Q: How does a small protein grip a surface where exposed leucines and a methionine lie among many positive lysines? That is the problem at this largely helical site on a DUF6659 family protein from Nitrosopumilus sp.

The target sequence is: MAIITSKKIKNFDDICKKILQNKDIRYICILNKMGNLILEKKQNRVKFLLPDKKSRGLYLKLKLESSLIKDFDDELGQLEFIVTYRKKIQMISIPIYGNLVMISVKKNANSRLIANTVLNLFRKIIN

The starting minibinder is: VRVTIYYDADDEVLFIRIDLDDNGRYILIAIDLEPLSSGEHTVPARVLTSDGDIYDGTITYRN

The two are predicted to dock like this:
């Protein structure tokens, strides 16, 4: 029997709502260690760029990417986040205690500032 | 056929990538692998194909 706490899900939901107050953020989701979608929120009037099937494949690939890069944590320090620059958007992946937070932002957004803000918010909740 | 195996010890997930040919066809498998103990284990698994299909299921293995 899987143990899922509704309190943990509510805390994630509240953080995602707060994060989306930044209008440069198009979309945020939280993935579990297997790349399954736990929670997602979209900015008003933003259209999804990928159909659901392709999105689910992307999530598993993002999870693998973060897992592979963590191999160097002992030498390079703990991985904080990955930013992918694309012609239409930027994507941010943030590993948080076995979960992966993925954020889609506008092409011209300050992704480094957004990534650090989001990382700090999730770290406060885990304490 | 090329097979690449990677184990994420922190999350206890085993990843297996099978490159089926040189034309970009592949299978990516993720297995929720529990700590190794003797006996039979049935664990969650996910399979992604290069054409974007995802299958969720279980696998059974013996130590």
């Amino acid at each position: 029997m899987a143990i899922i706490t509704s309190k943990k899900i509510k805390n994630f939901d509240d953080i995602c709502k707060k994060i989306l107050q930044n209008k440069d953020i198009r979309y945020i989701c939280i993935l579990n260690k297997m790349g399954n979608l736990i929670l997602e929120k979209k900015q008003n009037r933003v259209k999804f760029l990928l159909p659901d099937k392709k999105s689910r494949g992307l999530y598993l690939k993002l999870k693998l990417e973060s897992s592979l890069i963590k191999d160097f944590d002992d030498e390079l320090g703990q991985l904080e986040f990955i930013v992918t620059y694309r012609k239409k958007i930027q994507m941010i992946s943030i590993p948080i205690y076995g979960n992966l937070v993925m954020i889609s932002v506008k092409k011209n957004a300050n992704s480094r500032l957004i990534a650090n803000t989001v990382l700090n918010l999730f770290r406060k909740i885990i304490n | 056929v090329r097979v690449t195996i990677y184990y994420d010890a922190d999350d206890e997930v085993l990843f297996i990538r099978i490159d089926l040919d040189d034309n970009g066809r592949y299978i990516l498998i993720a297995i929720d692998l529990e700590p190794l103990s003797s006996g039979e284990h049935t664990v969650p698994a996910r399979v992604l194909t290069s054409d974007g299909d995802i299958y969720d299921g279980t696998i059974t293995y013996r130590n």

A: It has to cover the greasy patches while accommodating the charges around them. All structures and outcomes here are computed, with no experimental check. Each mutant is compared with the parent sequence, the best binder design up to that point.

Q: What happens with aspartate 11 to leucine plus alanine 45 to valine?

A: Predicted affinity decreases sharply. In the parent, Asp11 forms salt bridges with target Lys63 and Lys70 and a backbone hydrogen bond to Lys33, while Ala45 only grazes target Met34. The mutant cannot be placed reliably. Losing the acid is a plausible cause, but the mutations are not separated.

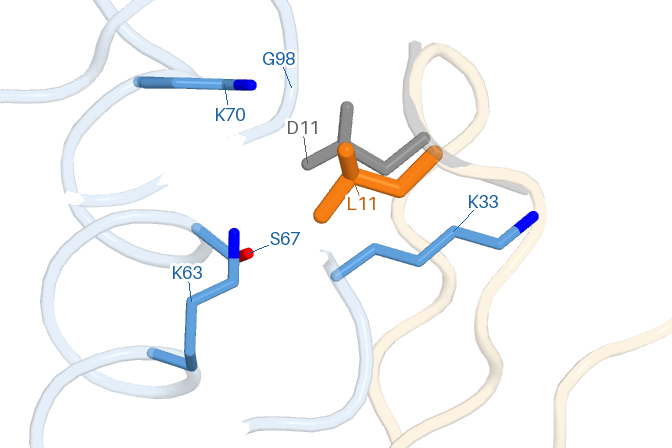
Aspartate 11 to leucine near target Lys33, Lys63 and Lys70, with the old side chain gray, the new one orange and target residues blue. In every panel, a dashed line is a polar contact in that particular model; the text counts only contacts that most of the models share.

Q: And tyrosine 6 to leucine, aspartate 8 to tyrosine and aspartate 11 to phenylalanine?

A: This is a poorer predicted binder, with an uncertain position on the target. The parent's Tyr6 hydrogen-bonds to target Ser67 and Asp71, and Asp8, like Asp11, pairs with target Lys63 and Lys70. Removing so much polar chemistry together may explain it.

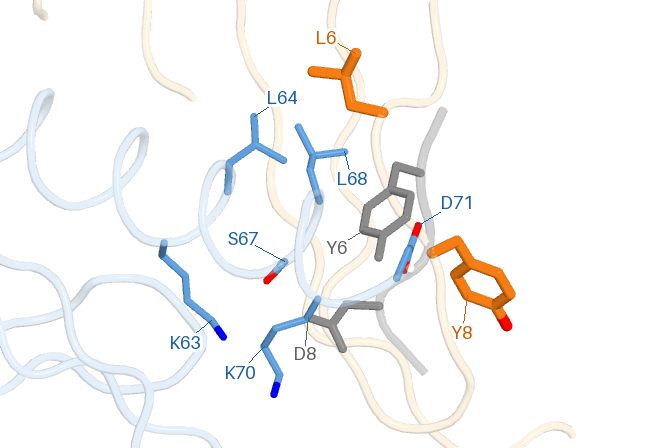
Tyrosine 6 to leucine and aspartate 8 to tyrosine, with target Lys63, Ser67, Lys70 and Asp71.

Q: What about leucine 20 to phenylalanine, asparagine 23 to aspartate and valine 43 to leucine?

A: Predicted affinity decreases, and no dependable binding arrangement emerges. None of these residues steadily touches the target in the parent, so the contacts offer no explanation.

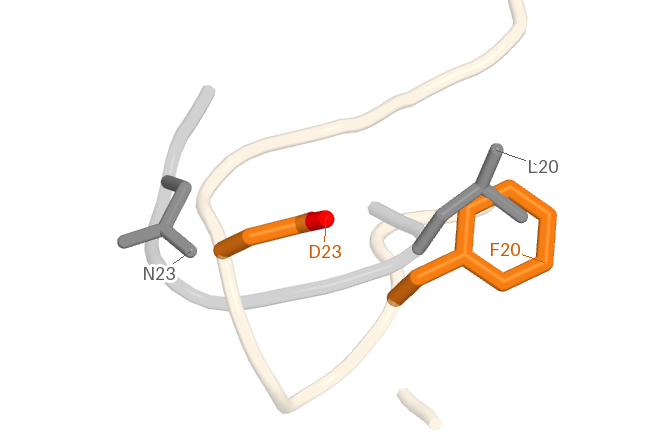
Leucine 20 to phenylalanine and asparagine 23 to aspartate, with no target residue close enough to draw.

Q: Aspartate 11 to valine with phenylalanine 15 to tryptophan?

A: The pair makes a poorer predicted binder, again without a reliable placement. Valine cannot form Asp11's salt bridges, and tryptophan may be too bulky where Phe15 rests on target Leu64. Either could be responsible.

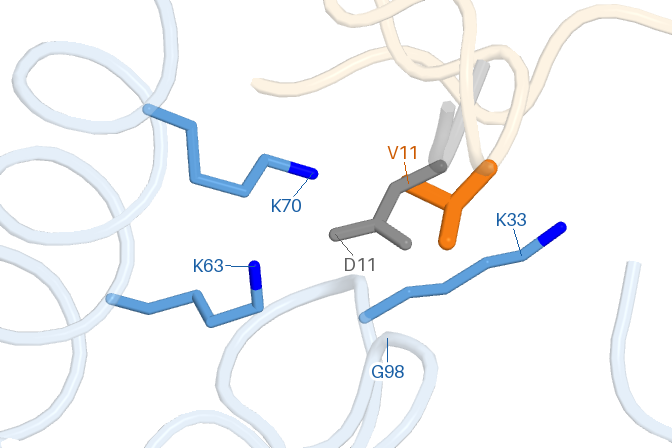
Aspartate 11 to valine, with target Lys33, Lys63 and Lys70.

Q: What does glycine 52 to aspartate do?

A: It increases predicted affinity. Gly52, on the binder's fifth strand, only brushes target Lys53. Aspartate packs against that lysine and forms a salt bridge with target Lys54, so the gain probably comes from answering a positive patch with a negative charge. This mutant becomes the parent sequence.

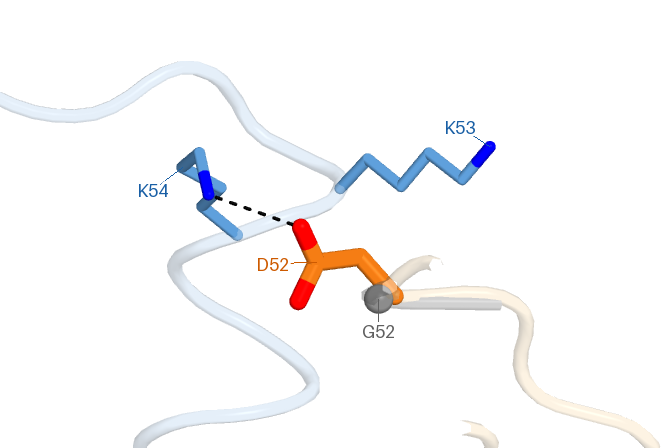
Glycine 52 to aspartate beside target Lys53 and Lys54.

Q: And aspartate 10 to glutamine?

A: Predicted affinity is essentially unchanged. This loop residue hardly reaches target Lys70, and glutamine only skims Lys70 and Asp73, while binder Ala30 loses its packing on target Met34. This peripheral acid seems dispensable, but the parent keeps it.

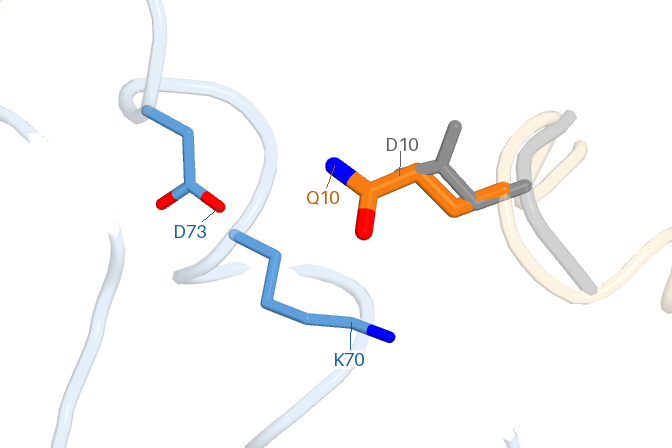
Aspartate 10 to glutamine near target Lys70 and Asp73.

Q: How does tyrosine 6 to histidine fare?

A: It is a better predicted binder and is carried forward. Histidine, on the first strand, keeps tyrosine's packing on target Ser67 and Leu68 and its hydrogen bond to the Ser67 backbone, and adds another to that serine. Contact with target Asp71 goes, as does binder Asp8's salt bridge to Lys63. The smaller polar ring may simply fit the serine better.

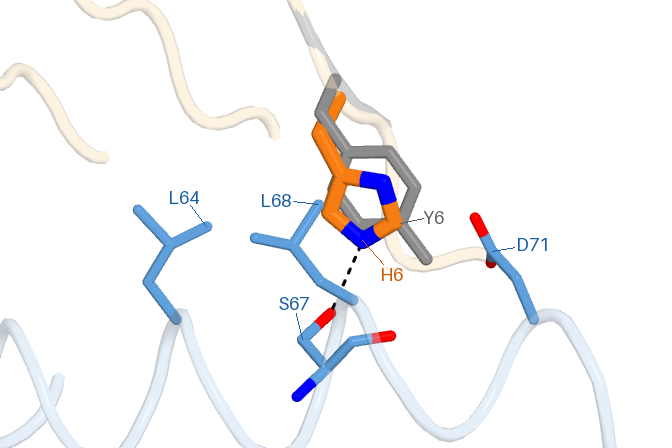
Tyrosine 6 to histidine, with target Leu64, Ser67, Leu68 and Asp71.

Q: Phenylalanine 15 to lysine?

A: Predicted affinity drops steeply, and the complex has no trustworthy arrangement. Phe15, on the second strand, covers target Leu64. Lysine probably fails to replace that hydrophobic cover while bringing positive charge near target Lys63.

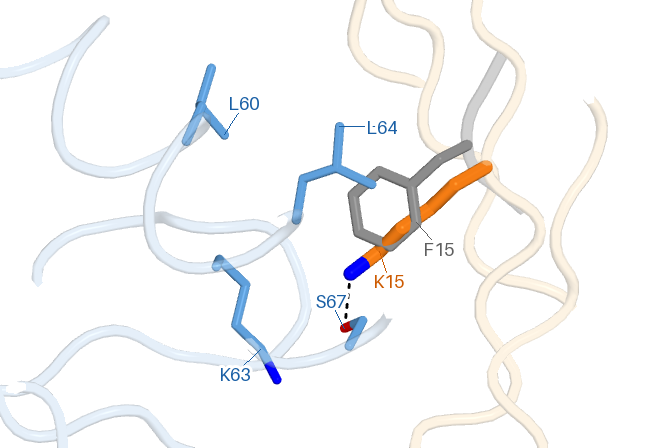
Phenylalanine 15 to lysine, with target Leu60, Lys63, Leu64 and Ser67.

Q: What about phenylalanine 15 to tyrosine, isoleucine 27 to leucine and isoleucine 54 to leucine?

A: Together they increase predicted affinity, and all enter the parent sequence. Tyr15 still packs on target Leu64, Leu54 still packs on target Arg56, and position 27 stays out of contact. Binder Asp11 loses its bridge to Lys70, and Ala30 and Arg46 lose packing on target Met34 and Asn36, respectively. These contacts do not explain the gain, and no single mutation can be credited.

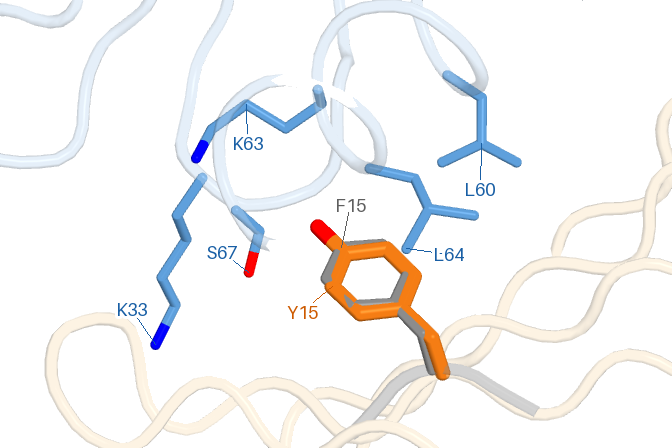
Phenylalanine 15 to tyrosine, with target Leu60, Lys63 and Leu64.

Q: Histidine 41 to asparagine?

A: Predicted affinity holds about level, so the parent stays. Neither residue makes lasting target contact, although a salt bridge appears between binder Glu34 and target Lys33.

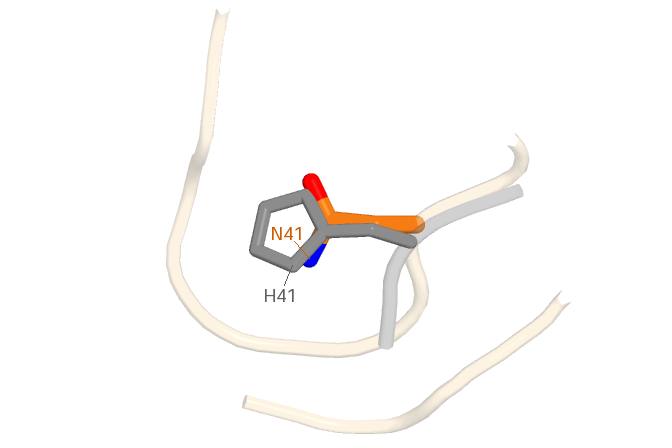
Histidine 41 to asparagine, with no target residue within drawing range.

Q: What comes of leucine 48 to phenylalanine?

A: A poorer predicted binder. Leu48, on the fourth strand, nestles against target Gly57, Leu60 and Lys61. Phenylalanine loses Leu60, and other contacts shift: binder Leu28 leaves target Leu64 while His6 reaches it, Tyr26 packs on target Lys61, and Asp52 moves its packing from Lys53 to Lys54. The rigid ring seems to fit this shallow spot less well.

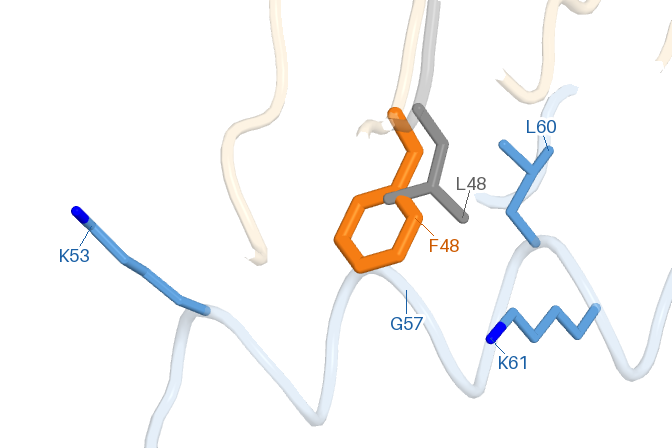
Leucine 48 to phenylalanine, with target Gly57, Leu60 and Lys61.

Q: And leucine 48 to lysine?

A: The decrease in predicted affinity is large. Lysine also keeps target Gly57 and Lys61 and loses Leu60, but it puts a positive charge close to Lys61. That repulsion likely compounds the lost packing.

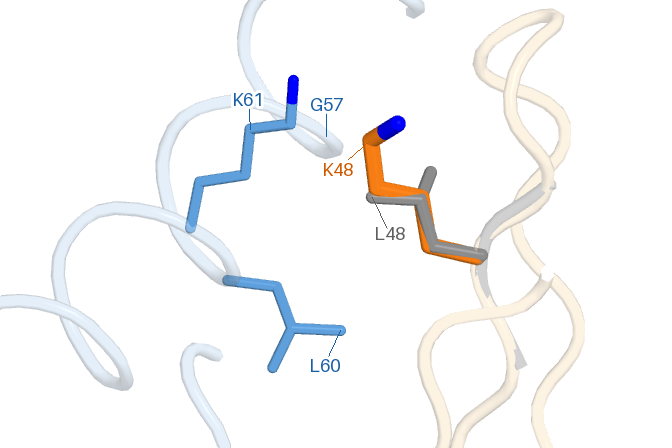
Leucine 48 to lysine, with target Gly57, Leu60 and Lys61.

Q: Glutamate 12 to lysine together with proline 35 to asparagine?

A: This gives a better predicted binder, which becomes the parent sequence. Neither position steadily contacts the target before or after. Elsewhere, binder Glu34 gains a salt bridge with target Lys33, and Arg46 regains packing on target Asn36. The effect may be indirect, though the same bridge brings no gain in the Asn41 mutant.

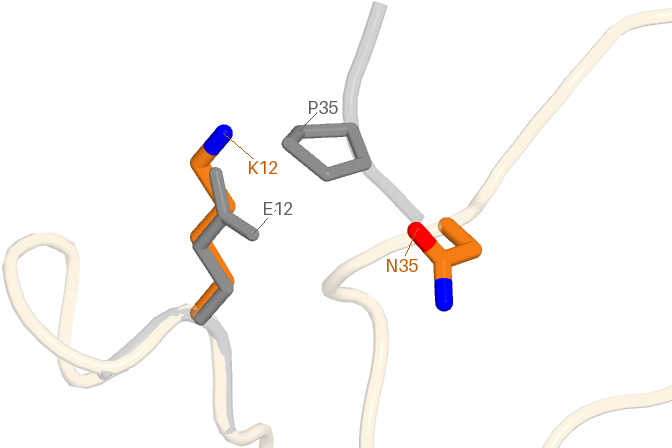
Glutamate 12 to lysine and proline 35 to asparagine, with no target residue near enough to show.

Q: Serine 38 to aspartate?

A: Predicted affinity hardly moves, and the mutation is not kept. This loop position has no steady target contact either way, so the new acid presumably lacks a partner.

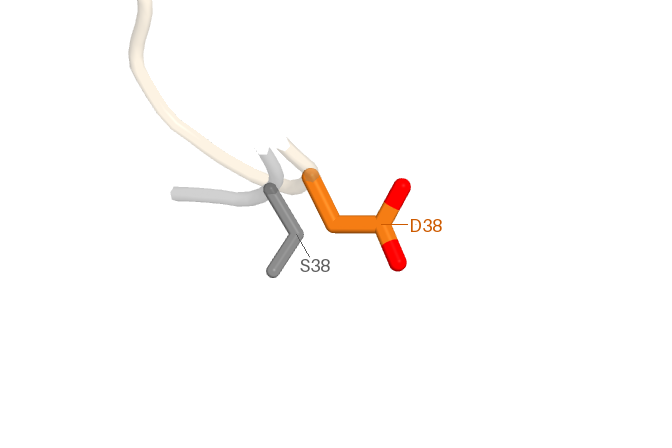
Serine 38 to aspartate, with no target residue close enough to draw.

Q: Tyrosine 55 to threonine?

A: It is a comparable predicted binder, leaving the parent in place. Although position 55 is on the fifth strand, neither side chain engages the target consistently.

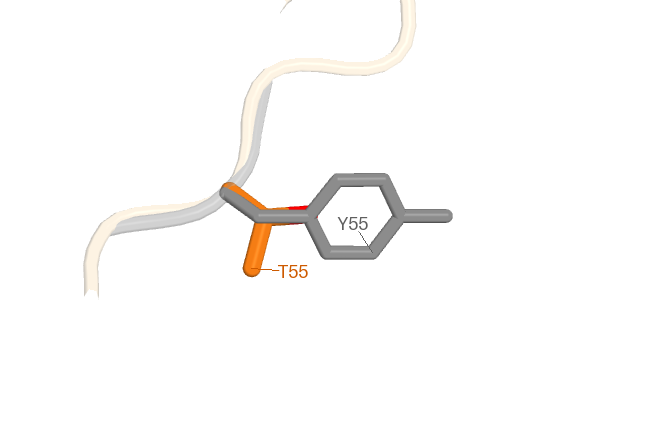
Tyrosine 55 to threonine, with no target residue within drawing range.

Q: What about tyrosine 26 to phenylalanine, arginine 46 to serine and aspartate 56 to glutamate?

A: Predicted affinity falls a long way. Phe26 lacks the hydroxyl that hydrogen-bonds to target Lys61. Ser46 scarcely reaches the target loop where arginine hydrogen-bonds to Asn36 and the backbone of Met34 and Gly35. Glu56 gains a salt bridge with target Arg56, but the losses apparently outweigh it. Their individual shares are unknown.

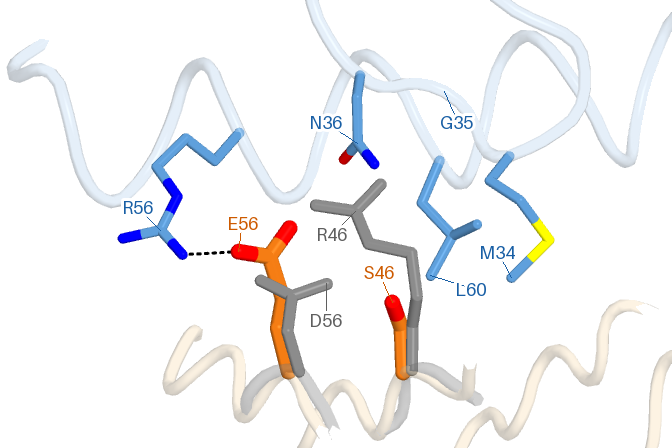
Arginine 46 to serine and aspartate 56 to glutamate, with target Met34, Gly35, Asn36 and Arg56.

Q: Which design is best overall?

A: The parent carrying His6, Lys12, Tyr15, Leu27, Asn35, Asp52 and Leu54. It is a far better predicted binder than the start, with a confidently modelled interface.

Its sequence is: VRVTIHYDADDKVLYIRIDLDDNGRYLLIAIDLENLSSGEHTVPARVLTSDDDLYDGTITYRN

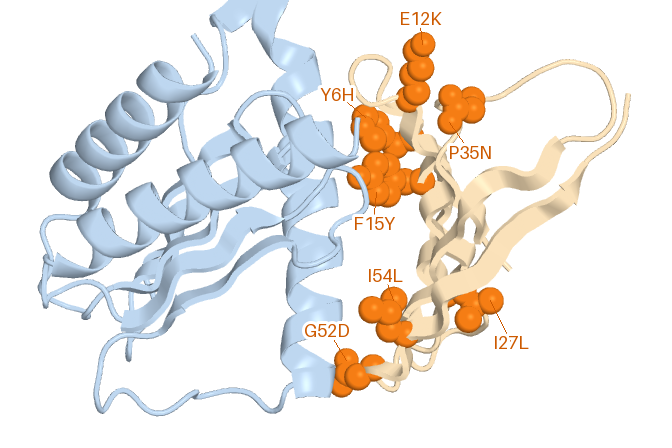
The final complex, with the target pale blue, the binder pale orange and side chains that differ from the start as orange spheres.

Q: So what does this target want from a binder?

A: The predictions favor a hydrophobic center ringed by acids. Target Leu60 and Leu64 are covered by binder leucines at 28 and 48 and a phenylalanine or tyrosine at 15. Around them, binder Asp8, Asp11, Asp32, Glu34, Asp52 and Asp53 meet the target's lysines, with only Asp52's benefit shown in isolation. Histidine at 6 suits target Ser67. Tyr26 and Arg46 supply hydrogen bonds that look worth keeping, though the evidence comes from a combined mutant.

The predictions disfavor lysine at 15 or 48, phenylalanine at 48 and, less certainly, hydrophobic replacements for Asp11. They favor adding an acid where it can reach a target lysine, as at 52, while one away from the interface, as at 38, makes little difference.